# Mutating a minibinder against a Chloroflexota aspartate kinase

Target, aspartate kinase from Chloroflexota: MPEENLPEKIKVGGVIQNSQLASISVLSVKDRPGIAAAILDALGRRNLNVQFIVQVIDHENHDQTVICVDRADLTACLETIDRLRPELQPAAVVAQPEVASIAIFGPDFRERPGIAGRMFKALAEQQINILAISTSISTVNCIIDLARLPDAYATLCRHFDIP

Starting binder: SKKEKAIEKYEELKESLKDEYLKEAIQKLVELFENEDDIKEIRSGFNEILGDYFDENYSEEGRSAFMKAILVYNEYQ

In silico complex, binder last:
């Protein structure tokens, strides 16, 4: 992997890392209004913070919800979600206790196409699985295995000019 | 099989999409799983396809499609 052959680094505002996460996937819940809200409300009532959430609805009307929480809170979060099982009836609840988030951020990425693609290709070069993604006009956030976080940061520094 | 199930889910995802660029991306995933058996090649190809197609699609449909593709891939592993 010769660094001298890389394209010019893309200037970004910075990188945000969180190495203290666990993920919980609440899978194949029959779609209805308020599933994500029910999960967030139940966790919020117990002061359990959600650091990342993404929800998708497939064409069979099943919801797939992935959240990330502080690793120290994982057991309490799973207990809380277990209380929702009768209401949600998910096909599975899957936890990964050792994940991390790594995100790049900067001004309005709409005017700078290729930012997310460059990030994903950088991670691909290091064989790092992307477990979940979330993007906005100013951030690209990837959830990855915790063990790969140092390699992820290093490859992003090779591709991005990080202050 | 896990491979056949993943291909079926990608075909269903492709059929649900309106955007032709997104359909092309998912078709590439179908072809990847049809043509490769080595998990290292599938991982590399998956990440490459994701990187090639994701940036041109900041729509809600695009973000949803790529997250669904990741979830199918996670089940395959």
């Amino acid at each position: 992997m010769p660094e001298e052959n890389l394209p010019e680094k893309i200037k970004v505002g910075g990188v945000i890392q969180n190495s203290q996460l666990a993920s919980i996937s609440v899978l194949s819940v029959k779609d209805r209004p308020g599933i994500a809200a029910a999960i967030l409300d139940a966790l919020g009532r117990r002061n359990l913070n959600v650091q990342f959430i993404v929800q998708v609805i497939d064409h069979e009307n099943h919801d797939q919800t992935v959240i990330c929480v502080d690793r120290a809170d994982l057991t309490a979060c799973l207990e809380t979600i277990d209380r929702l099982r009768p209401e949600l009836q998910p096909a599975a609840v899957v936890a990964q206790p050792e994940v991390a988030s790594i995100a790049i951020f900067g001004p309005d990425f709409r005017e700078r196409p290729g930012i997310a693609g460059r990030m994903f290709k950088a991670l691909a070069e290091q064989q790092i699985n992307i477990l979940a993604i979330s993007t906005s006009i100013s951030t690209v956030n990837c959830i990855i295995d915790l063990a790969r976080l140092p390699d992820a940061y290093a490859t992003l520094c090779r591709h991005f000019d990080i202050p | 099989s896990k491979k056949e199930k993943a291909i079926e889910k990608y075909e269903e995802l492709k059929e649900s999409l309106k955007d032709e660029y997104l359909k092309e991306a998912i078709q590439k995933l179908v072809e990847l799983f049809e043509n490769e058996d080595d998990i290292k090649e599938i991982r590399s190809g998956f990440n490459e396809i994701l990187g090639d197609y994701f940036d041109e699609n900041y729509s809600e449909e695009g973000r949803s499609a790529f997250m669904k593709a990741i979830l199918v891939y996670n089940e395959y592993q």

All structures here are predicted, and the effect of each mutation is inferred from those predictions rather than measured.

## R63S and N74I

Problem: How do R63S and N74I, both in binder helix 4, affect the starting design?

Solution: The pair is computed to be unfavorable. Originally R63 grazes target T135, and N74 hydrogen-bonds to the backbone of target L131, which an isoleucine side chain cannot do. The mutant has no reliably predicted placement, so its contacts are unknown. The starting binder remains the working design.

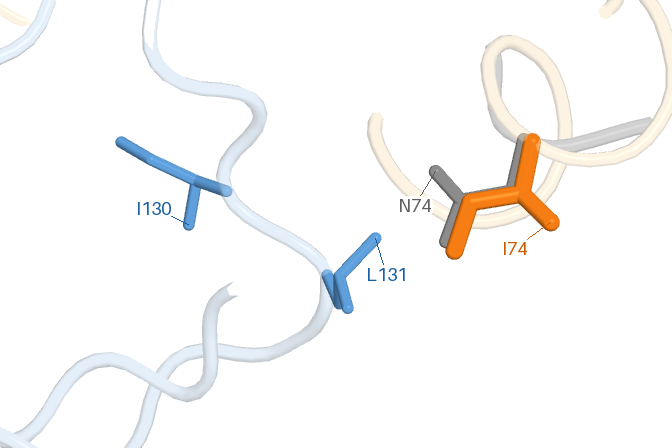
N74I near target I130 and L131, with the old side chain gray, the new one orange and target residues blue. In every panel, a dashed line is a polar contact in that particular model; only those that persist from model to model count as bonds in the text.

## R63V

Problem: What does R63V do in binder helix 4?

Solution: It is computed to be strongly favorable. Where arginine only brushes target T135, valine packs against both I133 and T135, suggesting that a compact nonpolar group suits this patch. Binder D55 also gains a backbone hydrogen bond with target G114 and a salt bridge with K121, although binder R43 loses its bond to target N129. This mutant becomes the working design.

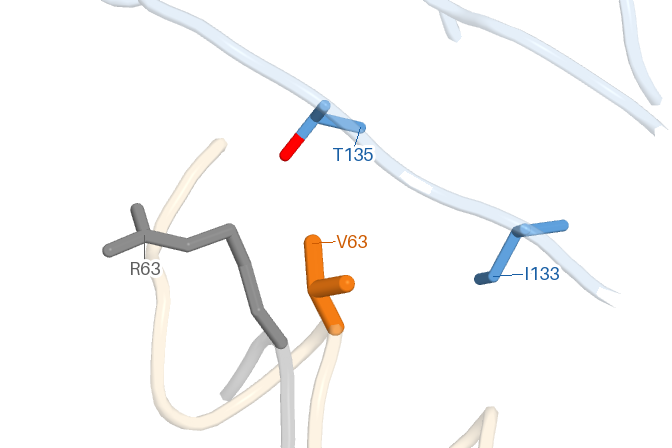
R63V beside target I133 and T135.

## A65G

Problem: Does A65G, in binder helix 4, matter?

Solution: The change is computed to be essentially neutral. Neither residue makes lasting contact with the target, which probably explains the indifference. The working design keeps A65.

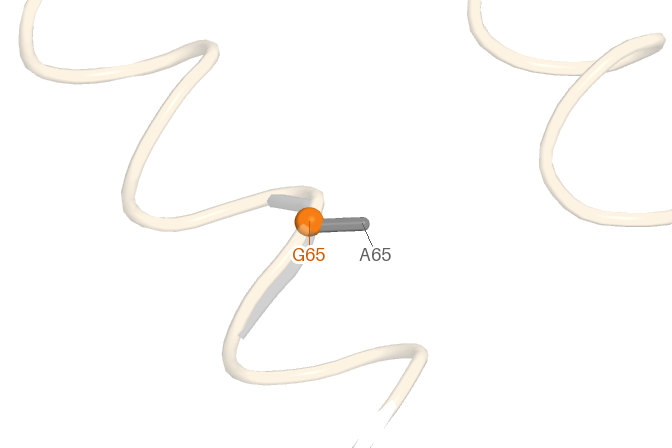
A65G, with no target residue near enough to show.

## Y58F

Problem: What follows from Y58F, in the binder loop between helices 3 and 4?

Solution: This mutation is computed to be strongly unfavorable. Y58 nestles among target F109, R110, P113, A116, T135 and V140, and hydrogen-bonds to the backbones of S136 and T139. Phenylalanine lacks the hydroxyl and here holds no steady contact, while binder R43, S44 and N47 also lose contacts. The hydroxyl may help seat the ring in this setting.

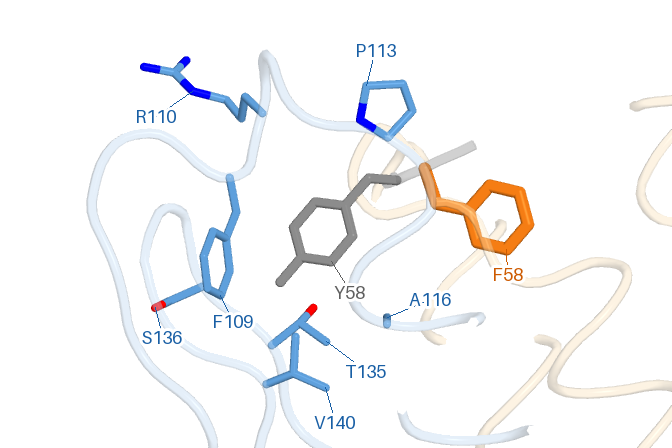
Y58F among target F109, R110, P113, A116, T135, S136 and V140.

## L50M

Problem: How does L50M fare in binder helix 3?

Solution: Methionine is computed to be strongly unfavorable, although it rests on target F120 just as leucine does. Nearby, binder R43, S44 and N47 lose contacts with target I128, A124 and I130, respectively. The contact at position 50 does not itself explain the result.

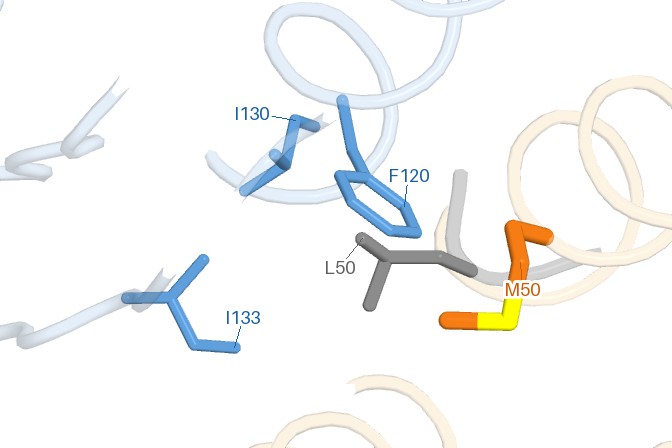
L50M near target F120, I130 and I133.

## G45E and Y58D

Problem: What happens with G45E in binder helix 3 and Y58D in the following loop?

Solution: Together they are computed to be unfavorable. Position 45 has no steady target contact either way. Aspartate trades the extensive packing of Y58 for a glancing contact with target R110, and binder V63 leaves target I133. The missing ring is the likelier cause, though the pair is not separated here.

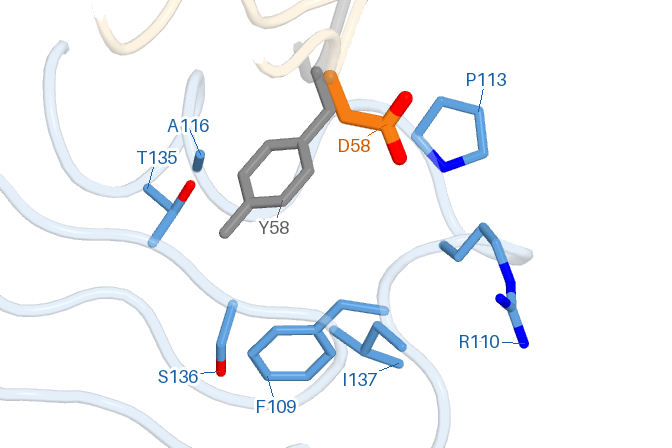
Y58D near target F109, R110, P113, A116 and T135.

## E12K

Problem: What is the effect of E12K, a charge reversal in binder helix 1?

Solution: The reversal is computed to be strongly unfavorable. Both side chains lie against target H59, and lysine might have been expected to suit nearby target E60. Binder R43 and D55 exchange some contacts for others, and S44 loses its bond to target A124. The local contacts offer no clear explanation.

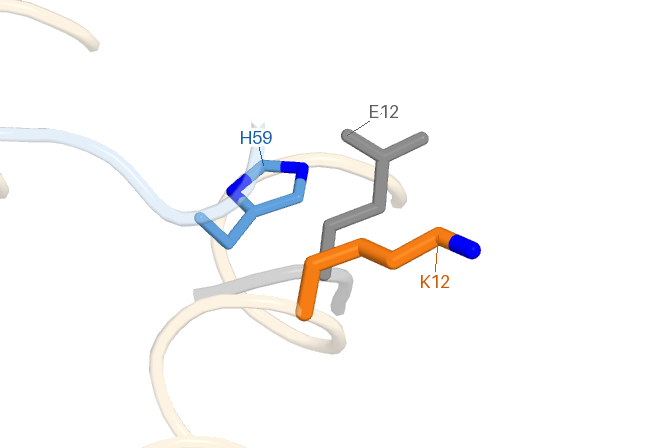
E12K beside target H59.

## E56I and I70T

Problem: How do E56I in binder helix 3 and I70T in helix 4 compare with the working design?

Solution: They are computed to be strongly unfavorable. Position 56 only skims target P113 in either form. I70 spans target I130, L131, A132 and I133, whereas the smaller, more polar threonine reaches only L131. Lost hydrophobic packing is a plausible cause, but E56I may contribute.

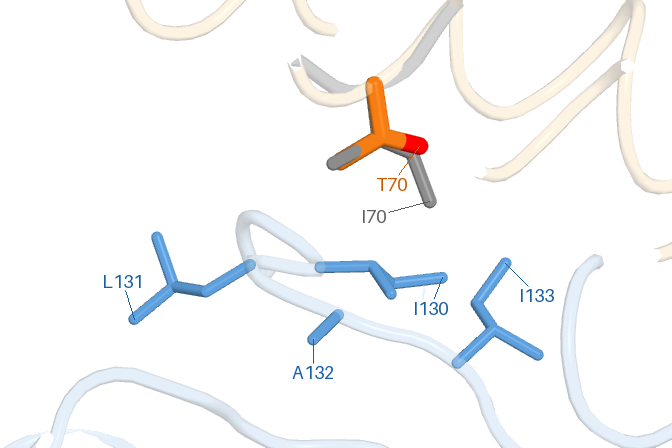
I70T against target I130, L131, A132 and I133.

## D55Q and V63Q

Problem: What comes of D55Q in binder helix 3 with V63Q in helix 4?

Solution: The combination is computed to be strongly unfavorable. D55 has a salt bridge with target K121 and a backbone bond with G114, while neutral Q55 has only a hydrogen bond to K121. Q63 adds hydrogen bonds to target T135 but gives up valine's packing on I133. The new bonds apparently fail to compensate, and either mutation could be responsible.

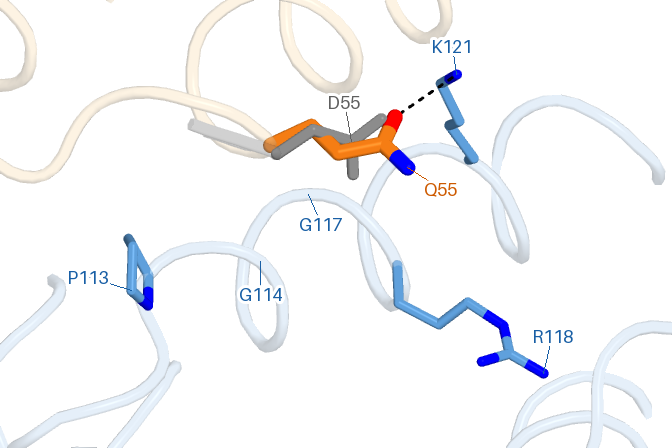
D55Q near target P113, G114, G117, R118 and K121.

## G51T

Problem: How does the interface respond to G51T in binder helix 3?

Solution: Threonine is computed to be unfavorable. G51 lightly touches target G117, F120 and K121. T51 presses on K121, while binder R43 loses target Q127 and I128, and binder S44 loses its bond to target A124. Added bulk may keep the two helices from settling together.

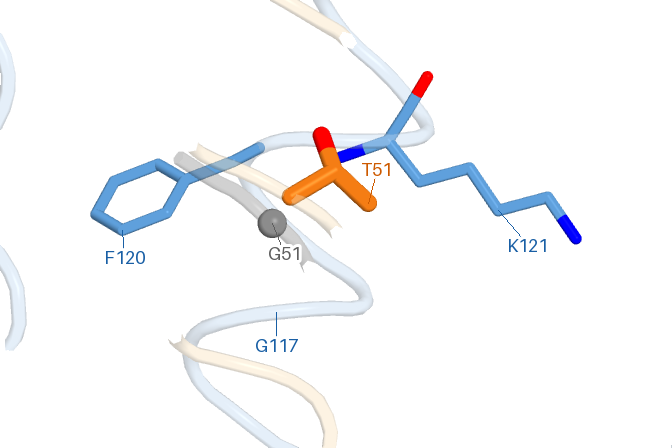
G51T facing target G117, F120 and K121.

## Y58F and V63F

Problem: What results from Y58F in the binder loop with V63F in helix 4?

Solution: This mutant is computed to be unfavorable, though less so than Y58F alone. F58 again fails to hold tyrosine's contacts. F63 packs on target V54, I133 and S134, where valine uses I133 and T135. Binder E12 loses target H59 and binder F54 gains target I133 and T135, suggesting a shifted pose.

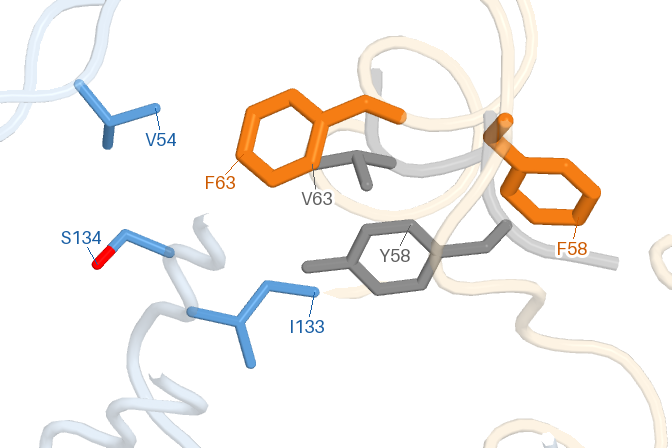
Y58F and V63F near target V54, I133 and S134, with the old binder superimposed on the new pose.

## Y58V and M67S

Problem: How do Y58V in the binder loop and M67S in helix 4 fare?

Solution: Both together are computed to be unfavorable. Of tyrosine's partners, valine keeps only target R110 and P113. M67 packs on target V54, V56 and A132, but serine merely brushes V54, V56 and I133. Each mutation thins the packing, so both may contribute.

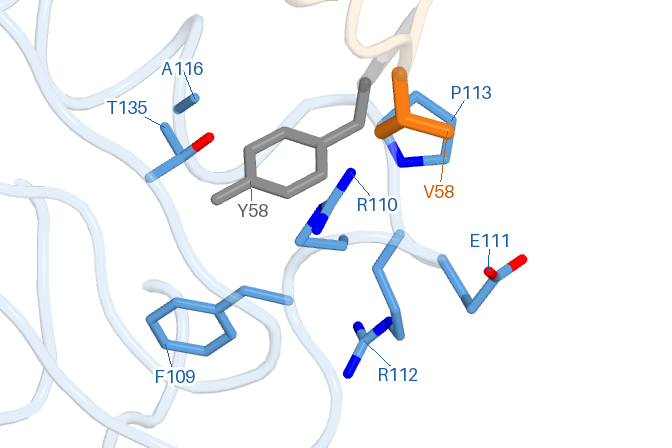
Y58V near target F109, R110, P113, A116 and T135.

## G51Q

Problem: What does G51Q do in binder helix 3?

Solution: Glutamine is computed to be strongly unfavorable. It turns glycine's light touch into packing on target F120 and K121, but binder R43 and S44 lose the same contacts as with threonine. The larger side chain fares worse, consistent with there being little room here.

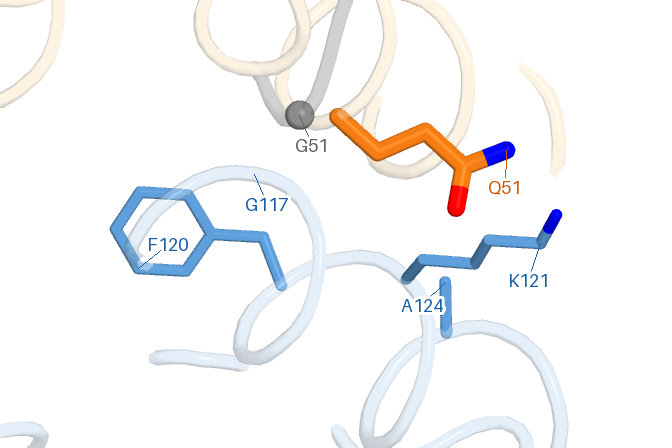
G51Q facing target G117, F120, K121 and A124.

## Y58F and K68L

Problem: What is the effect of Y58F in the binder loop with K68L in helix 4?

Solution: The pair is computed to be favorable. F58 now packs among target F109, R110, P113, A116, T135 and S136, without tyrosine's hydrogen bonds. L68 gives up lysine's bond to the backbone of target I57, keeps V56 and adds packing on D58. Since Y58F alone fares poorly, K68L makes the difference in this combination, perhaps by steadying the pose, but it is untested alongside Y58. Both mutations enter the working design.

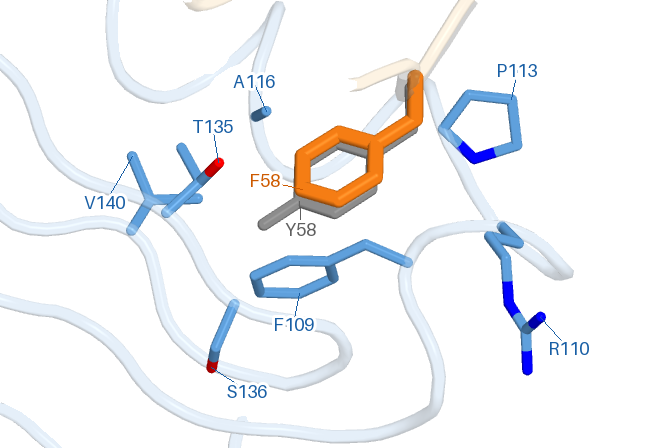
Y58F among target F109, R110, P113, A116, T135, S136 and V140.

## F58D and L68K

Problem: What happens with F58D in the binder loop and L68K in helix 4?

Solution: These mutations are computed to be unfavorable. K68 regains the bond to target I57 and still packs on V56 and D58. Aspartate, however, replaces the ring's broad contact with a faint one to target R110. That again points to an aromatic at binder position 58, though L68K may share the cost.

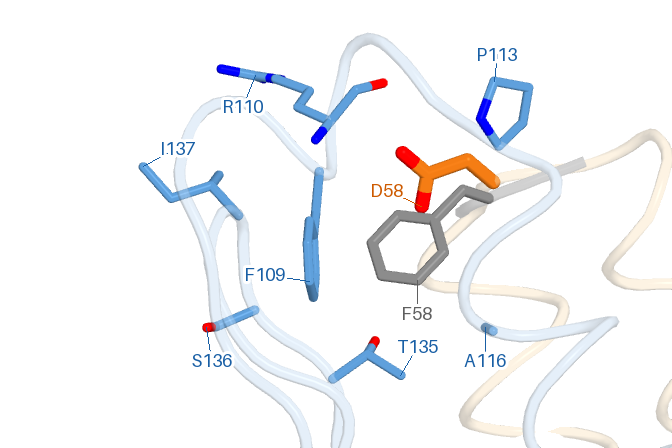
F58D near target F109, R110, P113, A116 and T135.

## K3R

Problem: Does K3R, in binder helix 1, alter the prediction?

Solution: It is computed to make little difference. The charge is conserved, and neither side chain engages the target steadily. K3 stays.

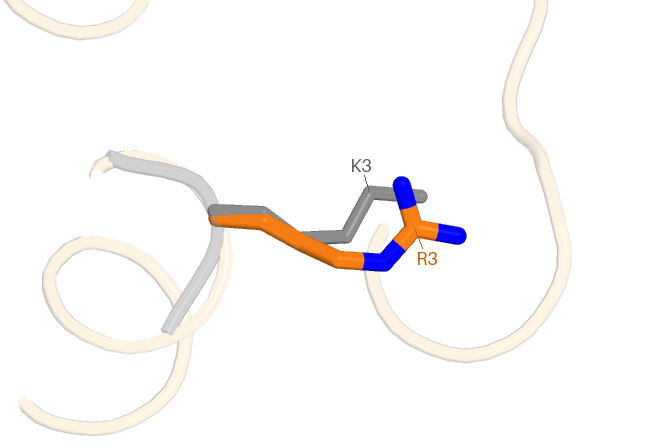
K3R, with no target residue close enough to draw.

## S64V

Problem: How does S64V fare in binder helix 4?

Solution: Valine is computed to be unfavorable, even though it packs on target V56, which serine only grazes. The contacts do not account for this, and extra packing evidently need not help.

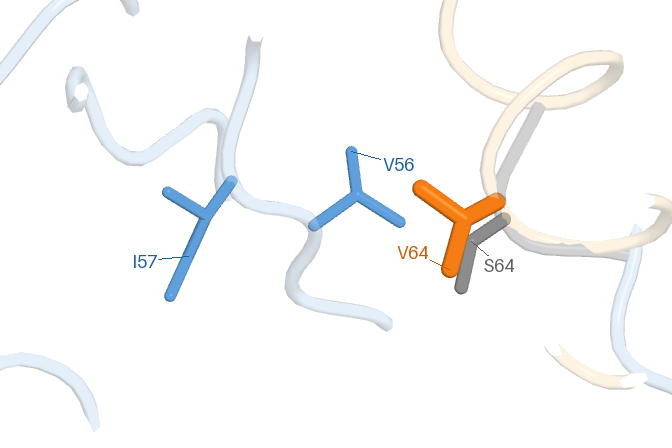
S64V beside target V56 and I57.

## L50M with F58 and L68 in place

Problem: What does L50M do in helix 3 of the current working design?

Solution: This time it is computed to be about neutral. Methionine again takes over leucine's contact with target F120, but without the earlier losses nearby. Its effect appears to depend on the rest of the binder. L50 is kept.

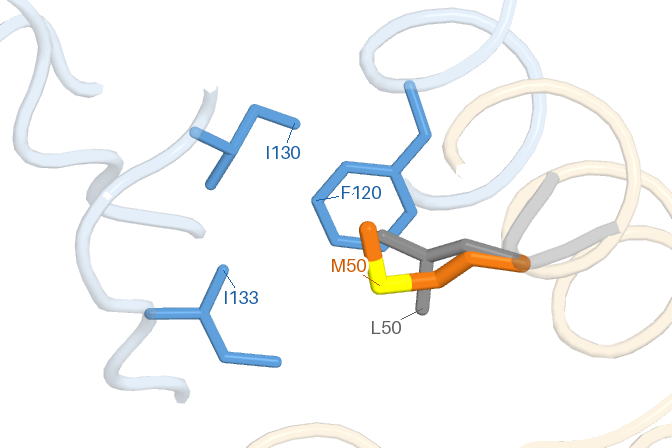
L50M near target F120, I130 and I133.

## L50Y and Q77R

Problem: What follows from L50Y in binder helix 3 and Q77R at the binder's C-terminus?

Solution: The mutant is computed to be strongly unfavorable. Despite its size, tyrosine makes less contact with target F120 than leucine does. R77 lies against target N129 without glutamine's hydrogen bond, and binder N74 loses its bond to target L131. Either mutation could be at fault.

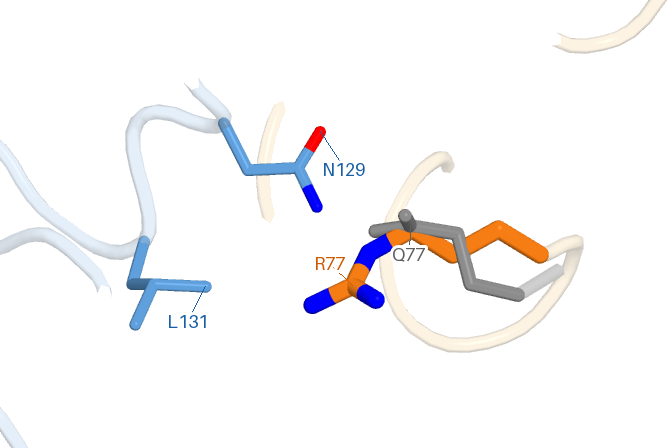
Q77R near target N129 and L131.

## The resulting design

The best design carries Y58F, R63V and K68L. It is computed to be far more favorable than the start, with a confidently predicted interface.

Final binder: SKKEKAIEKYEELKESLKDEYLKEAIQKLVELFENEDDIKEIRSGFNEILGDYFDENFSEEGVSAFMLAILVYNEYQ

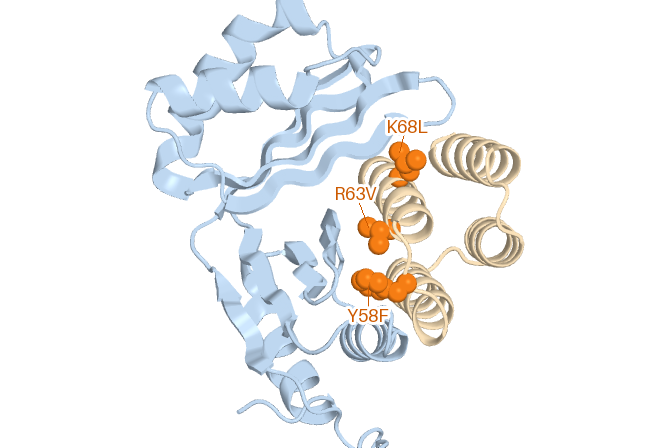
The final complex, with the target pale blue, the binder pale orange and the mutated side chains as orange spheres.

## What this target wants

The predictions favor a nonpolar core. Binder position 58 needs an aromatic ring among target F109, R110, P113 and A116, with phenylalanine favored only in company with L68 on target V56 and D58. A compact valine suits binder position 63, by target T135. Binder M67 and I70 cover the target strands around V54, V56 and I130 to I133, while binder L50 and F54 meet target F120.

Polar contacts surround that core. Binder D52 and D55 form salt bridges with target K121. Binder S44, N47 and N74 bond to the backbones of target A124, I128 and L131, and binder E12 and Q77 bond to target H59 and N129.

The predictions favor keeping glycine at binder position 51 and avoiding E12K and S64V. They also argue against small or polar replacements at 58, 67 and 70, although those appear only in double mutants. Because Y58F and L50M fare differently in different backgrounds, a mutation is best reassessed whenever the working design changes.